# Fitting a helical minibinder to deoxyhypusine hydroxylase

A surface that mixes hydrophobic side chains with charges and exposed backbone poses a chemical problem: a binder must cover the greasy patches while compensating the polar groups for the water they lose. Deoxyhypusine hydroxylase from *Planktothrix agardhii* presented such a site, spread over helices and loops, to an 89-residue minibinder. All structures and outcomes here were computed from a model, and are plausible but untested by experiment.

Target sequence: MIQQISAIGSSGNFGSTNILTGYLQHSNPQVRYAVASTLGKLTASGRLSREVQQSIPLLTRLSQDIDPSVRQEAIIALGKIPSHQVIPILQKALRDPQISVAQSASIALNKFKVYRVQPKSQPKSLMLRKPNISSNPK

Starting binder: MSELEELIKIFKEHLKEVEENLKEMLENLAEILKRMIEADDDDDEEAEEVIEELKEFLFNASIYLESAASFSFFLLERILKEKKKEEKK

Computed backbone of the complex, before any changes:
Amino acid sequence: MIQQISAIGSSGNFGSTNILTGYLQHSNPQVRYAVASTLGKLTASGRLSREVQQSIPLLTRLSQDIDPSVRQEAIIALGKIPSHQVIPILQKALRDPQISVAQSASIALNKFKVYRVQPKSQPKSLMLRKPNISSNPK
Amino acid sequence: MSELEELIKIFKEHLKEVEENLKEMLENLAEILKRMIEADDDDDEEAEEVIEELKEFLFNASIYLESAASFSFFLLERILKEKKKEEKK
Repeated sequence: MIQQISAIGSSGNFGSTNILTGYLQHSNPQVRYAVASTLGKLTASGRLSREVQQSIPLLTRLSQDIDPSVRQEAIIALGKIPSHQVIPILQKALRDPQISVAQSASIALNKFKVYRVQPKSQPKSLMLRKPNISSNPK
Repeated sequence: MSELEELIKIFKEHLKEVEENLKEMLENLAEILKRMIEADDDDDEEAEEVIEELKEFLFNASIYLESAASFSFFLLERILKEKKKEEKK
């Protein structure tokens, strides 16, 4: 089961989030942790794809899990998503009773201090990323 | 090892990160301002692009500053609470 969940993350396919939804309430916290970790692999590109955007509701639920390890892994995954939509979720986690979760939220929020939107024609719902670090315009 | 020592370590790491992030924010602001000075005053499209970049920077900076302050207060409250527990021993 955990190996199959991990393999879903490697595929990167749109249907991956639908399959993972079925495991959000699994009784074993290691399975729920594996879902959060797998969703983190889907978000690692740093781009706001349709698949990454669909991961937000799943990760939000996992960020409220009773198990602090599951919450922490979900917060780390949320921190990889370049969307202002995750900011309130991360800000709430700053007050998590488990200090490792709160620290992970702080680290994730550090990444938003330097995000830049593409200067032209990008729909505001797509993603935030640095368009160019150098001063050389295109 | 102790809960108090761990909290103090996390607080020190947080403050060091705040210092580094403020330095980076000032460097980014300086770069945007340099582009404003270099922009053609007669090119409305170029000026508008730099203004939008400044707005995005200020929005992200404000989110970071608010979050950093909130976490600072949370850590301090936890440290003070844990210190009182140890004094009762």

Each step edited the parent, meaning the best binder so far, and was judged against it.

## The flanks and center of the helical face

Step 1 made N21D in the binder's first helix, where the asparagine hydrogen-bonded to target N110 and lay against K113. The variant ranked far worse, and no reliable pose emerged. Aspartate's side chain cannot donate a hydrogen bond, a loss that may have outweighed any attraction to the lysine.

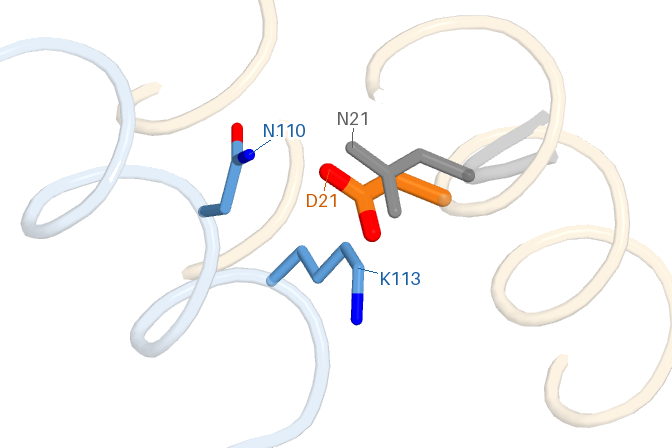
N21D beside target N110 and K113, with the old side chain gray, the new one orange and target residues blue. In every panel, a dashed line is a polar contact in that particular model; the discussion ignores those that don't recur across predictions.

Step 2 combined F59T+F73E in the second helix. F59 rested on target H84, while F73 had no steady partner. The predicted effect was positive, and this design became the parent. The binder shifted, leaving T59 free and E73 grazing target R95. A carboxylate near that arginine may have helped, but neither edit was tested alone.

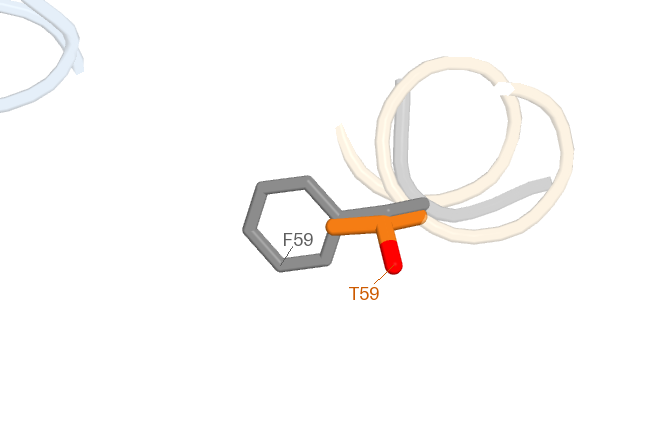
F59T, with no target residue close enough to draw.

Step 3 tried E38K+F71A. E38 only brushed target L126 and R129, whereas F71 nestled among target L94, A102, Q103 and S106. The pair was predicted to destabilize the complex greatly. The binder could not be placed with confidence, plausibly because a methyl group could not fill the ring's space, although the charge reversal may also have mattered.

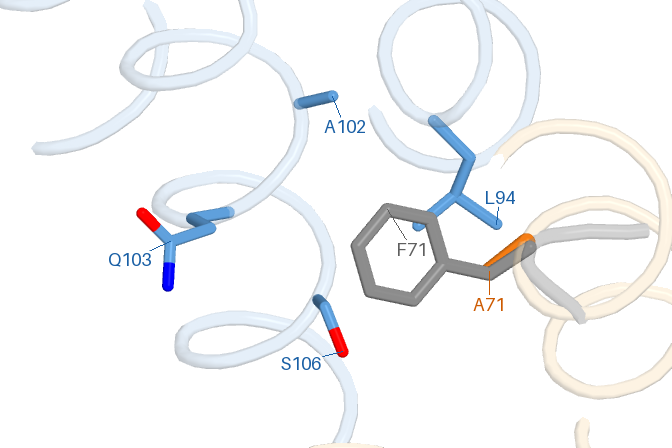
F71A among target L94, A102, Q103 and S106.

## The loops at either end of the site

Step 4 introduced K34D+E46D+R78M. K34 had no regular contact, E46 skimmed target K124, and R78 hydrogen-bonded to the backbone of target P97. The result was far inferior by the score. D46 packed against target K124 and M78 against I99, but binder N21 lost its bond to target N110, and binder E56 its salt bridge to target K120. The added packing apparently could not repay the lost polar interactions.

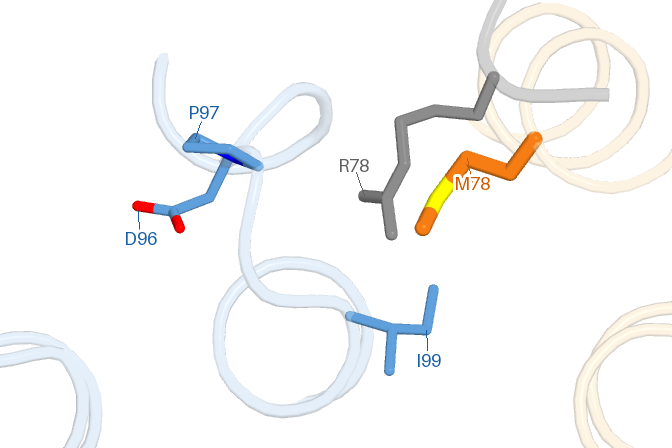
R78M near target D96, P97 and I99.

Step 5, F74H, replaced a ring that leaned on target R95. The design ranked better and was carried forward. H74 kept that packing and added a hydrogen bond to the backbone of target D96, while binder E73 gained a salt bridge to R95. Histidine probably suited this spot by offering both a flat face and polar nitrogens.

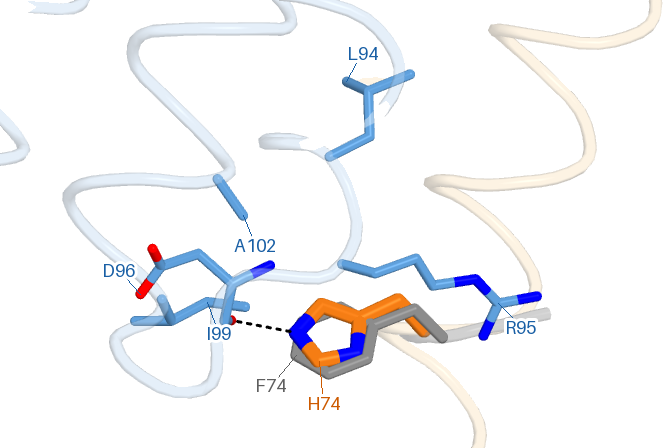
F74H with target L94, R95, D96, I99 and A102.

In step 6, E46R+H74F altered that histidine and a glutamate lightly touching target P123, K124 and S125. The predicted effect was negative. R46 found no steady partner, and F74 still lay on target R95 but lacked the bond to D96. This supported the value of a polar ring, though E46R may have shared the blame.

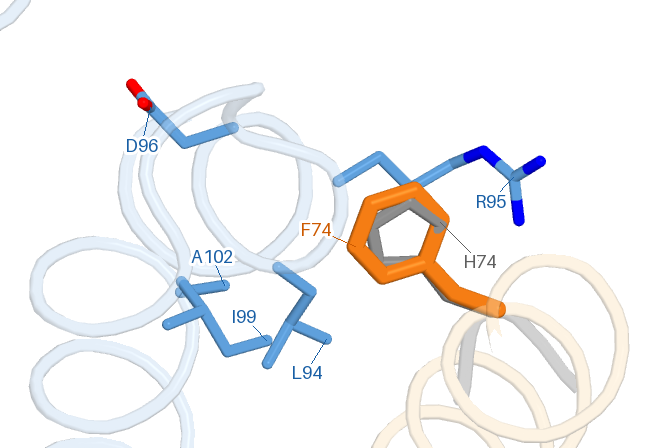
H74F with target L94, R95, D96, I99 and A102.

Step 7 paired N60I+L75Q. N60 bonded to the backbone of target V114 and packed with V114 and Y115, while L75 met target I99. This variant ranked far worse, and its placement was uncertain. One edit removed a hydrogen-bonding amide and the other put an amide beside a hydrophobic partner, so either mismatch could have been responsible.

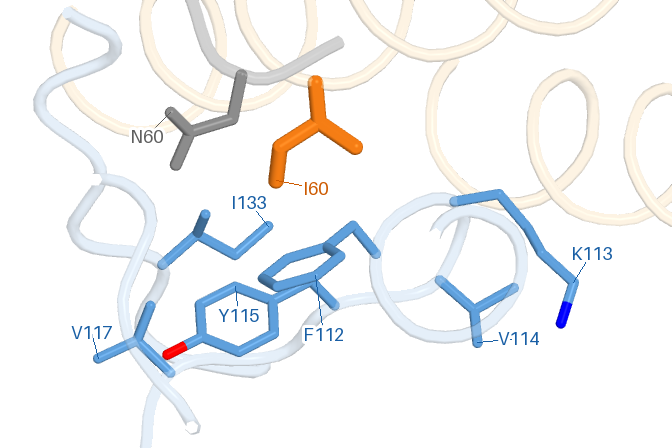
N60I near target F112, K113, V114 and Y115.

Step 8 made D43S+E46H. D43, in the binder's loop, formed a salt bridge with target K124, and E46 brushed the same stretch. The predicted effect was neutral, and the parent stayed. Neither new residue held the target, but in a shifted pose binder N21 and Y64 gained packing on target K113. The outlying salt bridge seemed dispensable, or was offset by the rearrangement.

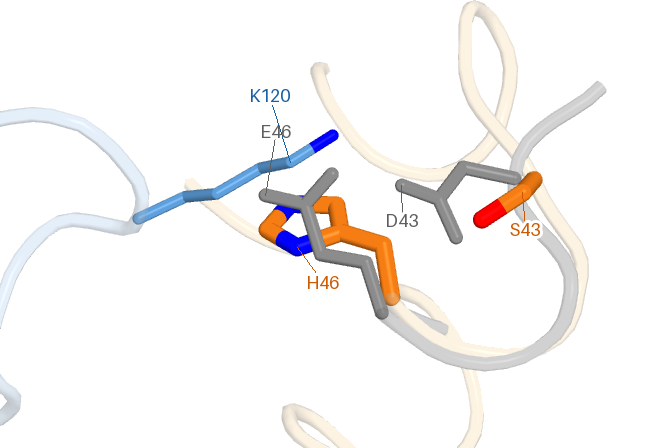
D43S+E46H with target K120.

## Along the second helix

Step 9 applied E49Q+E56A+F71V. E49 hydrogen-bonded to target S121, E56 touched target V117 and paired with K120, and F71 occupied the patch around target L94 and A102. The predicted effect was strongly negative, with no dependable pose. Valine, like alanine, may have been too small to replace the ring, but both had arrived with other edits.

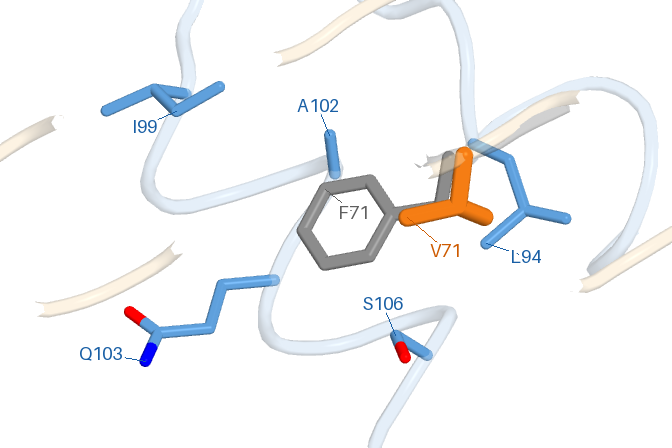
F71V among target L94, I99, A102, Q103 and S106.

Step 10 tested E53M+H74N. E53 lay against target V117 and P119 and bonded to the K120 backbone; H74 engaged target R95 and D96. The variant was inferior by the score. The pose moved, M53 lost steady contact, and N74 bonded to the backbone of target L94 without packing on R95. Hydrogen bonding alone may not have replaced histidine's dual role, although the loss at position 53 was another possible cause.

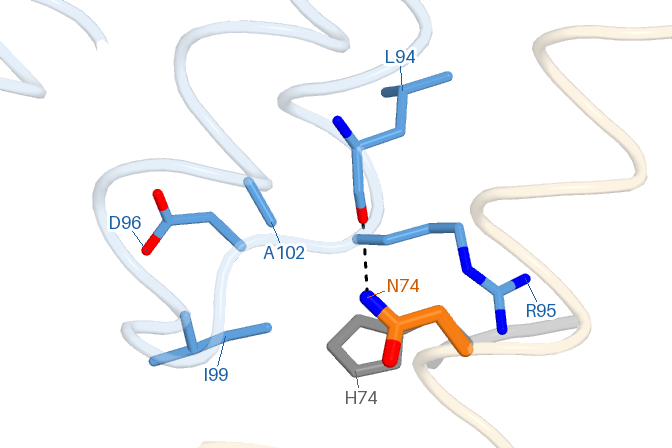
H74N with target L94, R95, D96, I99 and A102.

Step 11, E56D, shortened the acid that reached target V117 and K120. It ranked about the same and was not kept. D56 held neither partner, suggesting that these contacts contributed little overall, as is common for salt bridges exposed to water.

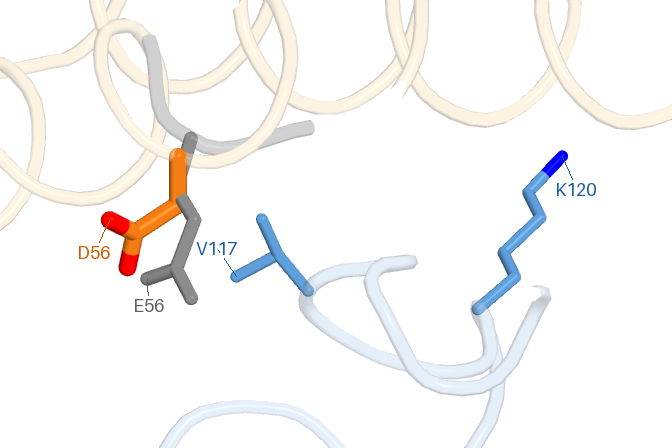
E56D near target V117 and K120.

## Around target K113 and Y115

Step 12 brought together M25I+N28Q+T59F. M25 rested on target Y115, N28 scarcely reached target Y115, R116 and V117, and T59 had no steady partner. The edits were predicted to stabilize the complex, giving a new parent. In an altered pose, I25 met target K113, and Q28 bonded to the backbone of target K113 and Y115 while packing against V114 and Y115. The restored F59 covered target H84 and I87. Glutamine's extra reach and the added ring may both have helped, but their shares could not be separated.

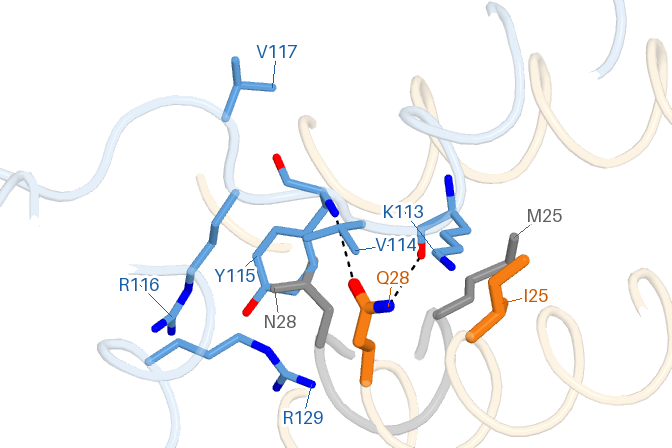
M25I+N28Q near target K113, V114, Y115 and R116.

Step 13 made F57S, at a ring packed against target Y115. The design ranked worse. Serine hardly reached the tyrosine, and binder I32 also lost contact with it. Hydrogen bonds gained elsewhere apparently did not make up for uncovering Y115.

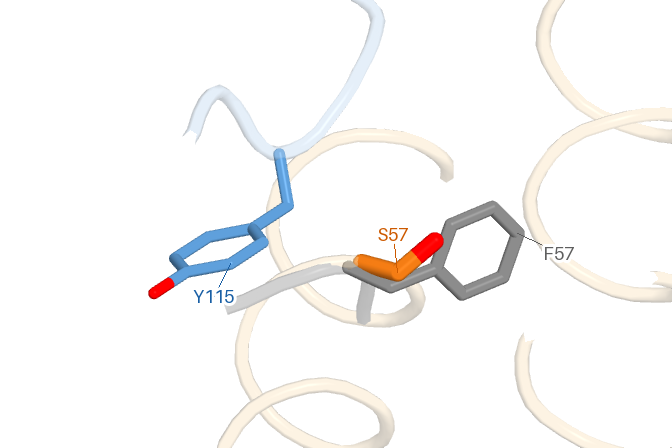
F57S beside target Y115.

Step 14 combined E53A+F57V+I63V. E53 and F57 both touched target Y115, E53 also formed a salt bridge with target R116, and I63 spanned target I87 and F112. The predicted effect was negative. V57 still packed on Y115, but A53 only grazed it and lost the bridge, while V63 retained just I87. The smaller side chains probably loosened the fit.

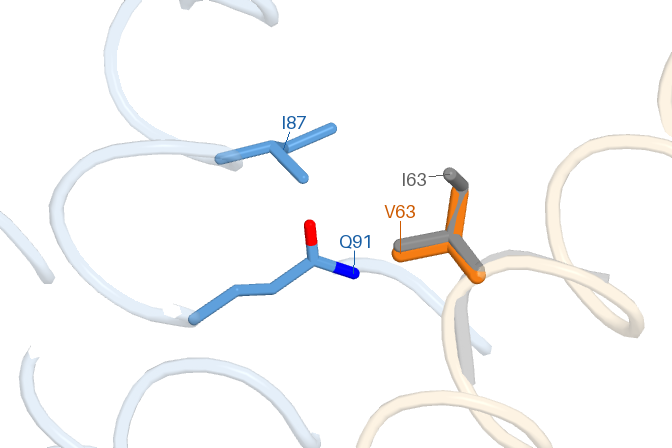
I63V near target I87 and Q91.

Step 15, Y64M, changed a residue lying across target N110, F112 and K113. It was predicted to destabilize the complex severely. M64 met target V114 instead, the pose shifted, and binder N21, E24 and I25 all lost their packing on target K113. The broad, rigid ring likely held an arrangement that flexible methionine could not.

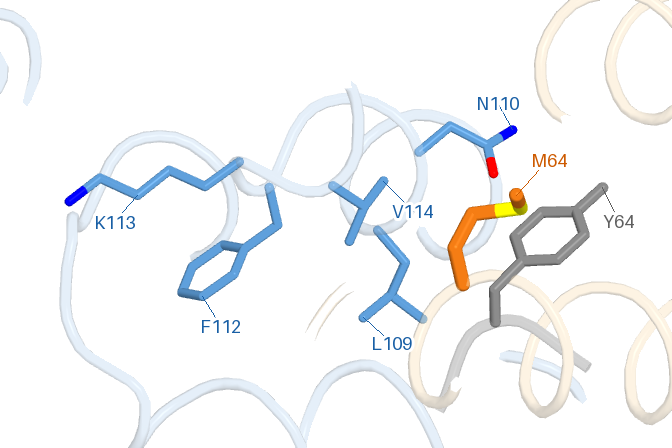
Y64M with target L109, N110, F112, K113 and V114.

Step 16 made K34E, at a position without steady target contact. The variant was inferior by the score. E34 was equally unengaged, yet the pose moved and binder Q28 lost its bond to the backbone of target K113. Direct contacts did not explain this result.

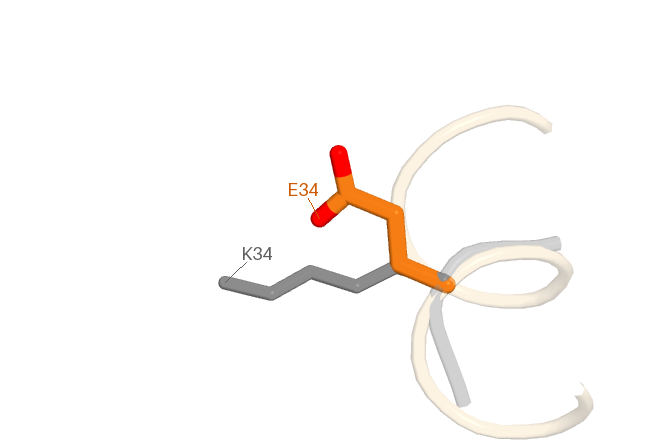
K34E, with no target residue close enough to draw.

## The interface as a whole

The best design came from step 12 and ranked far better than the start, with a confidently predicted interface. It carried M25I+N28Q+F73E+F74H, position 59 having returned to phenylalanine.

Final binder: MSELEELIKIFKEHLKEVEENLKEILEQLAEILKRMIEADDDDDEEAEEVIEELKEFLFNASIYLESAASFSEHLLERILKEKKKEEKK

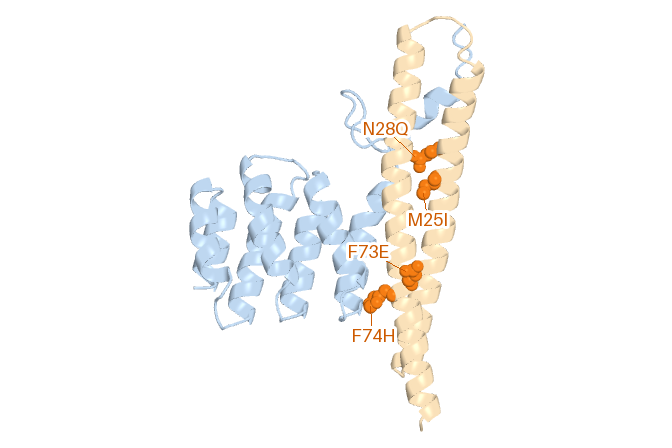
The final complex, with the target pale blue, the binder pale orange and side chains that differ from the start as orange spheres.

The predictions favored large aromatic side chains along the binder's second helix. Single edits supported Y64 against target N110, F112 and K113, and F57 against target Y115. Combined edits pointed to F71 on the patch around target L94 and A102.

Around these rings, the favored designs had polar groups able to reach the target's backbone: binder H74 at target D96 and, less certainly, binder Q28 at target K113 and Y115 and binder R78 at target P97. They also placed an acid at position 73 near target R95 and kept amides at 21 and 60.

The predictions argued against shrinking the rings at 57, 64 and 71, or putting aspartate at 21 or glutamate at 34. Outlying salt bridges from binder D43 and E56 appeared to matter much less.